Student: The target is eukaryotic diphthamide biosynthesis protein 3.

Target sequence: MAVFHDEVEIEDFQYDEDTETYFYPCPCGDNFSITKEDLENGEDVATCPSCSLIIKVIYDKVRGLLKGMGGVS

Starting antibody Fv, numbered sequentially along each chain: VH: QVQLVQSGAEVKKPGASVKVSCKGSGYDFTVFLLHWVRQAPGQRLEWIGEIWPYNGKPRYNQKFKGRVTLTVDISASTAYMELSSLRSEDTAVYYCARIAFGPGGDDIWGQGTLVTVSS VL: DVVMTQSPLSLPVTPGEPASISCRSSQSLVAESGYTLLNWYLQKPGQSPQLLIYGASNRASGVPDRFSGSGSGTDFTLKISRVEAEDVGVYYCMQNFFGPPTFGQGTKVEIK

The predicted pose of the binder on its target:
Amino acid sequence: MAVFHDEVEIEDFQYDEDTETYFYPCPCGDNFSITKEDLENGEDVATCPSCSLIIKVIYDKVRGLLKGMGGVS
Amino acid sequence: QVQLVQSGAEVKKPGASVKVSCKGSGYDFTVFLLHWVRQAPGQRLEWIGEIWPYNGKPRYNQKFKGRVTLTVDISASTAYMELSSLRSEDTAVYYCARIAFGPGGDDIWGQGTLVTVSS
Amino acid sequence: DVVMTQSPLSLPVTPGEPASISCRSSQSLVAESGYTLLNWYLQKPGQSPQLLIYGASNRASGVPDRFSGSGSGTDFTLKISRVEAEDVGVYYCMQNFFGPPTFGQGTKVEIK
Repeated sequence: MAVFHDEVEIEDFQYDEDTETYFYPCPCGDNFSITKEDLENGEDVATCPSCSLIIKVIYDKVRGLLKGMGGVS
Repeated sequence: QVQLVQSGAEVKKPGASVKVSCKGSGYDFTVFLLHWVRQAPGQRLEWIGEIWPYNGKPRYNQKFKGRVTLTVDISASTAYMELSSLRSEDTAVYYCARIAFGPGGDDIWGQGTLVTVSS
Repeated sequence: DVVMTQSPLSLPVTPGEPASISCRSSQSLVAESGYTLLNWYLQKPGQSPQLLIYGASNRASGVPDRFSGSGSGTDFTLKISRVEAEDVGVYYCMQNFFGPPTFGQGTKVEIK
């Protein structure tokens, strides 16, 4: 069973347009990250590459084709 | 050098509010979460909440829900903690801190701000 | 909330002797990677807490090697191999793995 450090809303992340990646500070001093592509594919887990801690990403998966994760970015 | 410098001691009456400032210097103030922690005399450290200066979004310990407000002024590299409806048990030293649990960052603690609530 | 329980709460020590402080969490603190968000702090009289150990077992920068941390899951230990007079103060464990970050009650180390 996956154990999440926290749950964070996607609008609270910092978005980097160059890498199309969302970032949020990790307690270890690195960042949690999740790509725009991952979110569009329904992924909701951001992972820290340094300590592998995970957080749940909260975003509005609104009904309808155009309102999936892609509609947030 | 990296440091967090807090505002001076405060004496308040029950029911009042207090606002403690925390100025960061020597690092990019927007990159790291900033925590607020307090310590009543003879008691354990207690986490109040955190704020990410980048987006100004706070998160609170539910114990303080409705009484604490965390804000930032990025242009001044300063964070604020306001605690309202003060009670005598709110007498404590209040710290701001950048806390690390891993190799990616170092701990930086403010010097502490004594808030005394007297009847 | 995760409850952190330290023992002993008071630890009088003779300089040069070893000391051991226990910290127990009310639930397991191990990430699937094995990484643990558990810190140990020393608060000397009149000072802010200072980080000694991060990630259960890693010494912070500038911390003498007489300090070591160990443990995983629910049981964690801070050891001082040879206590020095400058080591007096209150030691705290802190977790930030689940829910709000929480601290142990503190262990007061003093010279007897």

Tutor: All structures and binding changes here are computed predictions, not laboratory measurements.

Student: I need a binder at least as good as this parent. Does L to I at light-chain position 37 clear that bar?

Tutor: Yes, it is predicted to surpass it by far. Leucine rests against target P27 and L53, while isoleucine keeps only L53. Light-chain G99 gains a backbone hydrogen bond with target H5, and heavy-chain F101 stops packing against target P27. Branching nearer the backbone may help the surrounding loops settle. This mutant becomes the parent.

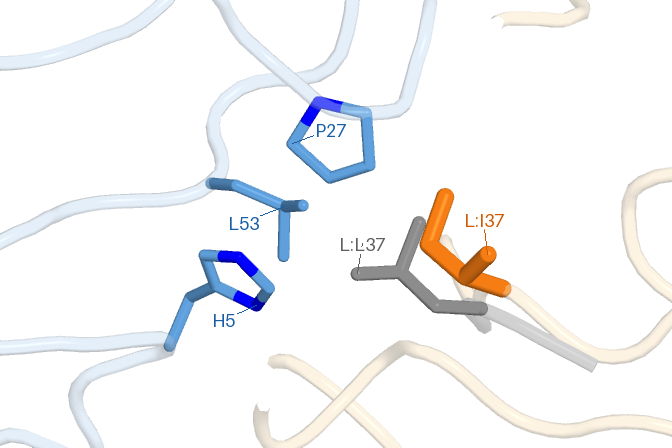
L to I at light-chain position 37, with the old side chain gray, the new one orange, and target H5, P27 and L53 blue. Dashes in these pictures mark polar contacts in a single prediction; the description keeps to bonds found in a majority of the models.

Student: Would G to S at heavy-chain position 104 make a stronger or weaker candidate?

Tutor: Neither; the predictions are about equivalent, so the parent stays. Glycine makes a backbone hydrogen bond with target C28, whereas serine only grazes C28 and G29. The contacts don't explain why losing that bond costs so little.

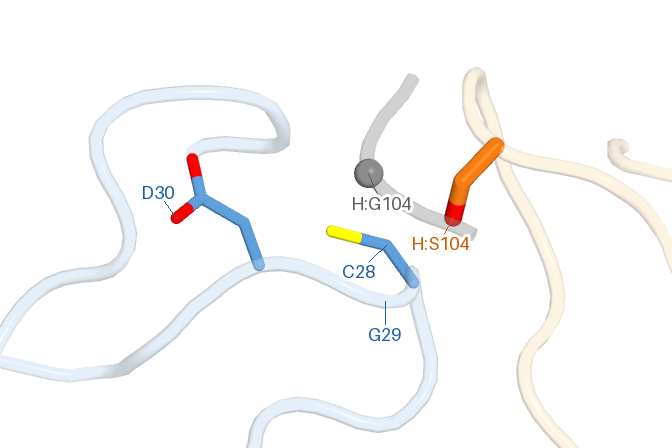
G to S at heavy-chain position 104, with target C28, G29 and D30.

Student: Which way does affinity move with F to V at light-chain position 98?

Tutor: Predicted affinity stays about level. Phenylalanine lies against target V3, and the smaller valine just brushes V3, F4 and H5, so the ring's contact seems dispensable. The parent is unchanged.

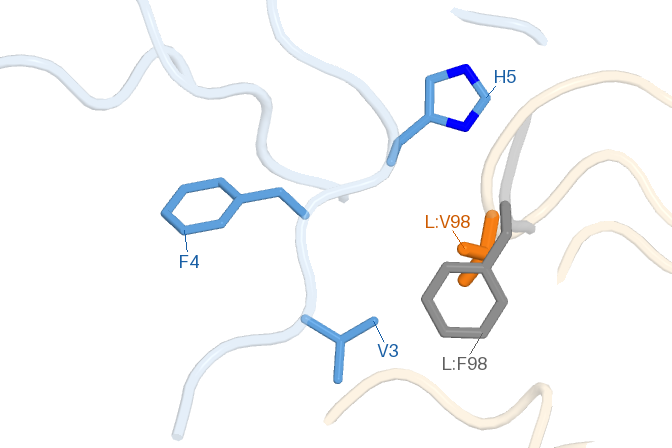
F to V at light-chain position 98, with target V3, F4 and H5.

Student: Is L to D at heavy-chain position 33 favourable for binding?

Tutor: No, it is predicted to be highly unfavourable. Leucine covers target P25, and burying a charge against that nonpolar ring would probably be costly. The mutant cannot be placed reliably on the target, however, so its contacts are unknown.

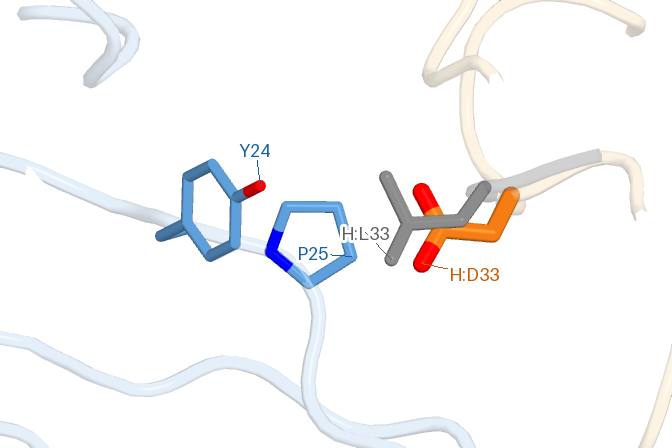
L to D at heavy-chain position 33, laid onto the parent's pose, with target Y24 and P25.

Student: Does I to V at light-chain position 37 sacrifice binding strength?

Tutor: Yes, predicted strength drops. Both side chains reach target L53, but valine is one carbon smaller and may fill the space less well. Light-chain S33 gains a hydrogen bond to the target's C51 backbone and light-chain F97 meets target V3, without making up the difference.

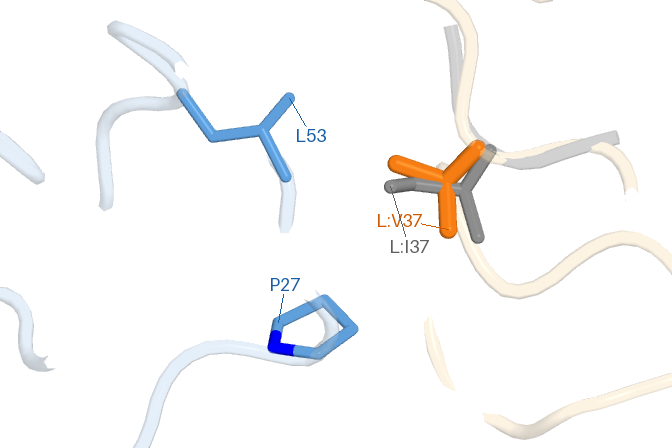
I to V at light-chain position 37, with target P27 and L53.

Student: Does F to A at heavy-chain position 101 impair binding?

Tutor: No, it improves predicted binding. The backbone hydrogen bond with target P27 gives way to faint contact with P27 and C28, while neighbouring heavy-chain A100 gains a backbone bond with target G29. Removing a ring that does no packing in the parent may let this CDR-H3 loop sit better. The edit is carried forward.

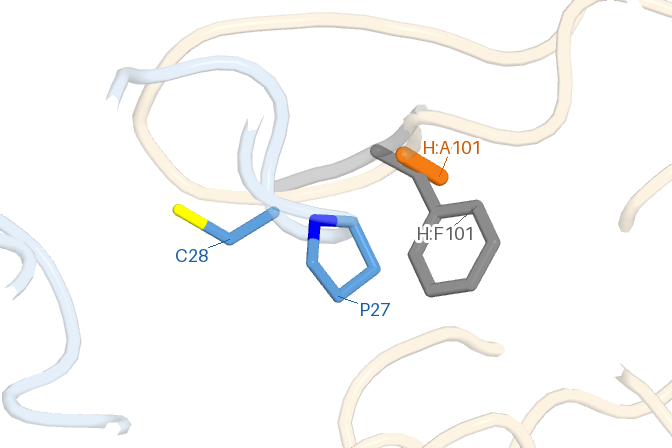
F to A at heavy-chain position 101, with target P27 and C28.

Student: Is the mutant with N to D at heavy-chain position 55 at least as good as the parent?

Tutor: No, it is predicted to fall far short. Asparagine donates a hydrogen bond to the backbone of target D12. Aspartate has a similar shape but cannot donate that bond, and it puts a negative charge beside D12's own, probably causing repulsion.

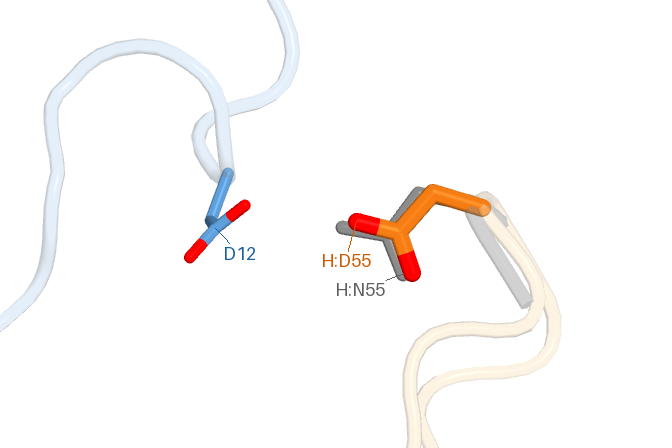
N to D at heavy-chain position 55, with target D12.

Student: On the current parent, would F to V at light-chain position 98 make a stronger or weaker candidate?

Tutor: Stronger, the prediction suggests, and this mutant becomes the parent. Again, packing against target V3 gives way to glancing contact with V3, F4 and H5. The same edit is neutral without heavy-chain A101, so its effect seems to depend on the background, though these contacts don't show why.

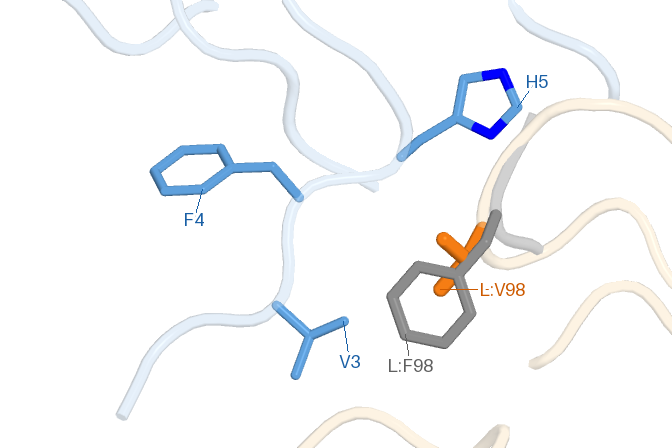
F to V at light-chain position 98, with target V3, F4 and H5.

Student: Where does affinity go with F to I at heavy-chain position 32?

Tutor: Downward, as modelled. Phenylalanine lies against target G29, whereas isoleucine only skims P25 and G29. A flat ring may suit the exposed backbone of a glycine better. The decline comes despite heavy-chain K57 gaining packing against target D12 and heavy-chain R59 a hydrogen bond to target Y24.

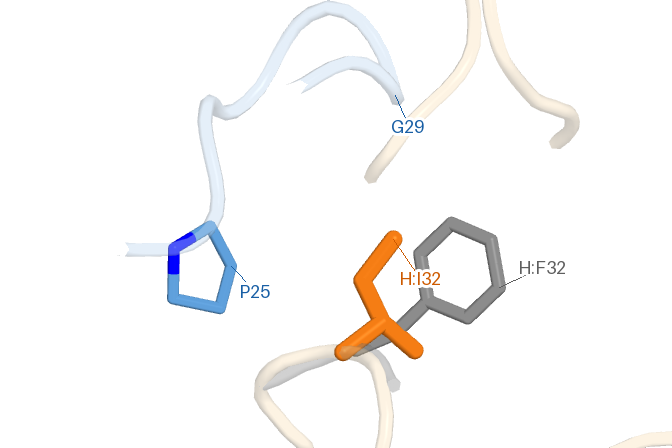
F to I at heavy-chain position 32, with target P25 and G29.

Student: Is G to D at heavy-chain position 102 a favourable edit?

Tutor: No, predicted binding is much worse. Glycine hardly meets target C28, and aspartate hardly meets G29, but the surroundings change. Heavy-chain F32 and A100 lose their contacts with target G29, and heavy-chain P103 comes off target C28. Heavy-chain K57 and light-chain N96 gain packing against target D12 and P27, respectively. The added side chain probably distorts the loop.

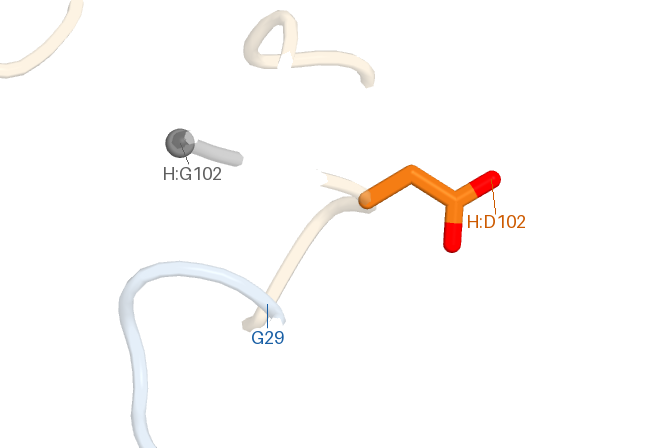
G to D at heavy-chain position 102, with the parent laid onto the new pose and target G29 shown.

Student: Does R to T at heavy-chain position 59 cost binding strength?

Tutor: Yes, the computed loss is large. Arginine forms a salt bridge with target D6, while threonine makes no consistent contact with the target. It is uncharged and presumably too short to span the gap.

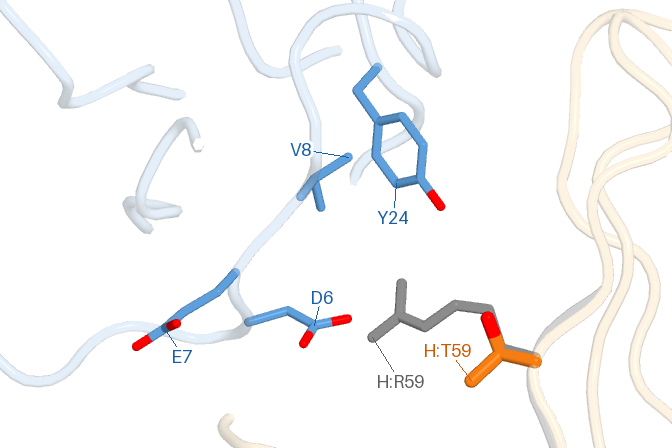
R to T at heavy-chain position 59, with target D6, E7, V8 and Y24.

Student: Does N to A at light-chain position 96 impair binding?

Tutor: Yes, predicted binding is impaired. Both residues hydrogen-bond to target H5 through their backbone, so the contacts leave this unexplained. The asparagine side chain might help hold its own loop in shape.

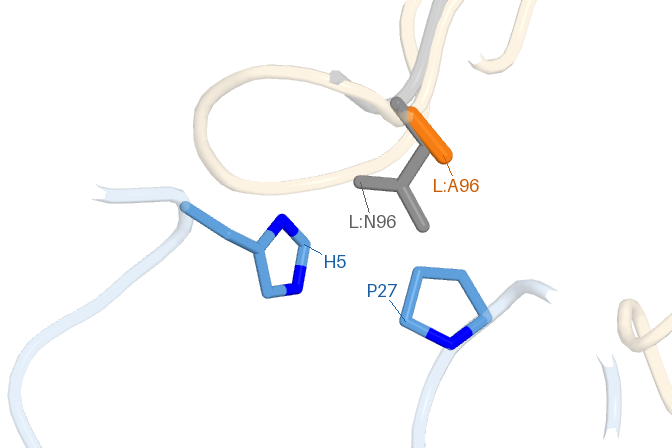
N to A at light-chain position 96, with target H5 and P27.

Student: Does the mutant with I to Y at light-chain position 37 at least match the parent?

Tutor: No, it is predicted to fall far below it. In this parent, isoleucine sits against target P27 and L53. Tyrosine keeps both and adds C28 and C51. Light-chain S33 and N96 also gain packing against target C51 and P27, respectively, but light-chain F97 loses target V3. The large ring may crowd the site, so more contact need not mean a better fit.

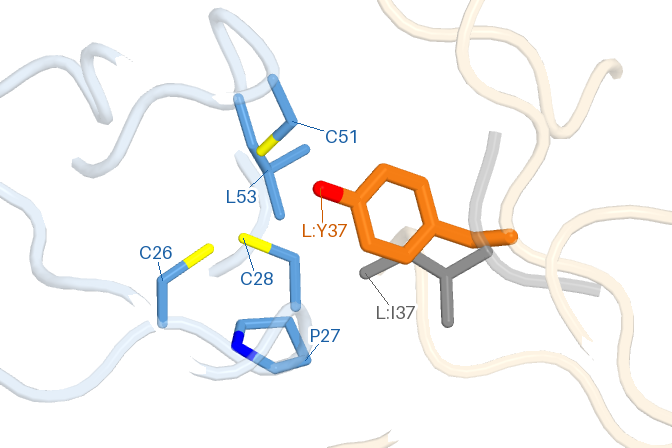
I to Y at light-chain position 37, with target P27, C28, C51 and L53.

Student: Would G to M at heavy-chain position 102 give a stronger or weaker candidate?

Tutor: Much weaker, by prediction. Like glycine, methionine scarcely touches the target, brushing C28 and G29. Heavy-chain P103 loses target C28 and S50, and heavy-chain G104 loses its backbone bond with C28. Heavy-chain K57 and light-chain N96 gain the same contacts as with aspartate. Since charged and nonpolar replacements both do badly, the loop likely needs glycine's small size or backbone freedom.

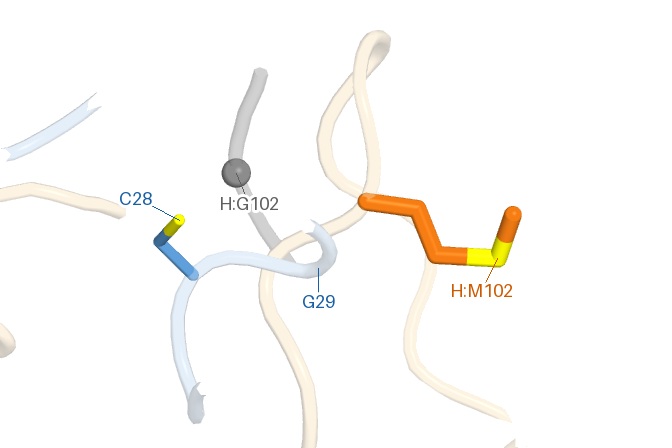
G to M at heavy-chain position 102, with the parent laid onto the new pose and target C28 and G29 shown.

Student: Which direction does affinity take with W to N at heavy-chain position 52?

Tutor: Sharply downward, in the prediction. Tryptophan spreads across target F13, Q14, Y24 and P25, while asparagine only grazes D12 and Y24. Heavy-chain N55 shifts its hydrogen bond from target D12's backbone to its side chain, and heavy-chain K57 gains packing against D12 and a salt bridge with target E9. These apparently cannot replace the broad aromatic surface.

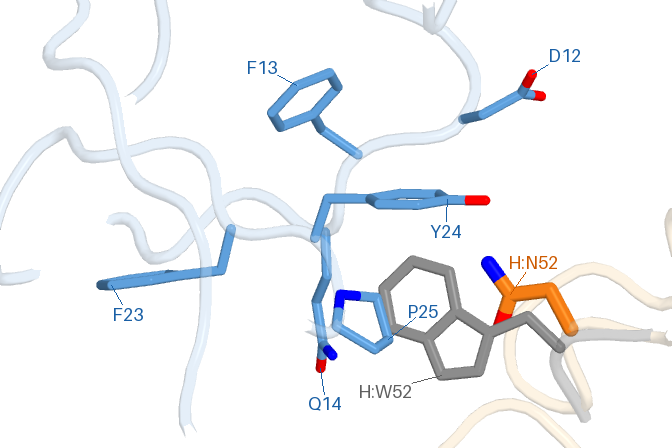
W to N at heavy-chain position 52, with target D12, F13, Q14, Y24 and P25.

Student: Is G to D at heavy-chain position 104 favourable?

Tutor: No, it is computed to be unfavourable. Glycine's backbone bond with target C28 disappears, and aspartate finds no lasting contact. Heavy-chain P103 loses target S50 and light-chain F97 loses target V3, although light-chain N96 and G99 gain contacts with target P27 and H5, respectively. Serine loses the same bond harmlessly in an earlier parent, so aspartate's charge or bulk may be responsible, perhaps through nearby target D30.

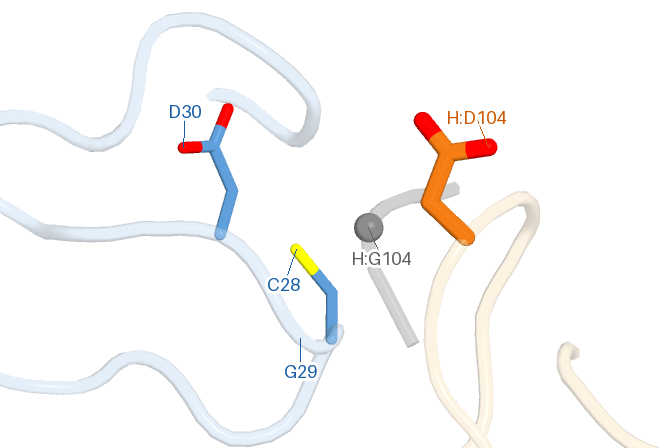
G to D at heavy-chain position 104, with target C28, G29 and D30.

Student: Which design is best overall?

Tutor: The one combining L to I at light-chain position 37, F to A at heavy-chain position 101 and F to V at light-chain position 98. Its predicted binding is far better than the start's, and its interface is modelled with confidence.

Final sequence: VH: QVQLVQSGAEVKKPGASVKVSCKGSGYDFTVFLLHWVRQAPGQRLEWIGEIWPYNGKPRYNQKFKGRVTLTVDISASTAYMELSSLRSEDTAVYYCARIAAGPGGDDIWGQGTLVTVSS VL: DVVMTQSPLSLPVTPGEPASISCRSSQSLVAESGYTILNWYLQKPGQSPQLLIYGASNRASGVPDRFSGSGSGTDFTLKISRVEAEDVGVYYCMQNFVGPPTFGQGTKVEIK

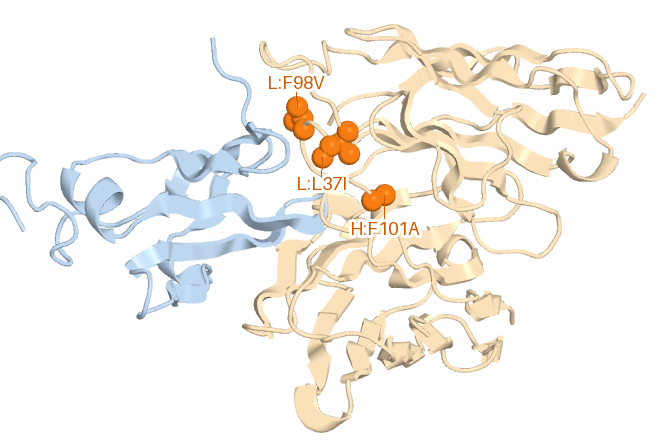
The final complex, with the target pale blue, the binder pale orange and side chains differing from the start as orange spheres.

Student: What does this target want from a binder?

Tutor: The predictions favour broad nonpolar contact from the heavy chain: tryptophan at position 52 over target F13, Q14, Y24 and P25, leucine at 33 against P25, and phenylalanine at 32 against G29. Facing the acidic target residues, they favour heavy-chain R59 for its salt bridge with D6, and a neutral hydrogen-bond donor at heavy-chain position 55 beside D12.

Along target P27 to G29, they favour small heavy-chain residues that let the backbones meet: alanine at 101, glycine at 102, and glycine or possibly serine at 104. In the light chain, they prefer isoleucine at 37 against target P27 and L53, asparagine at 96 and, alongside heavy-chain A101, valine at 98.

They argue against aspartate at heavy-chain positions 33, 55 and 104, against replacing heavy-chain G102, against shortening heavy-chain W52 or R59, and against either shrinking light-chain I37 or putting a bulky ring in its place.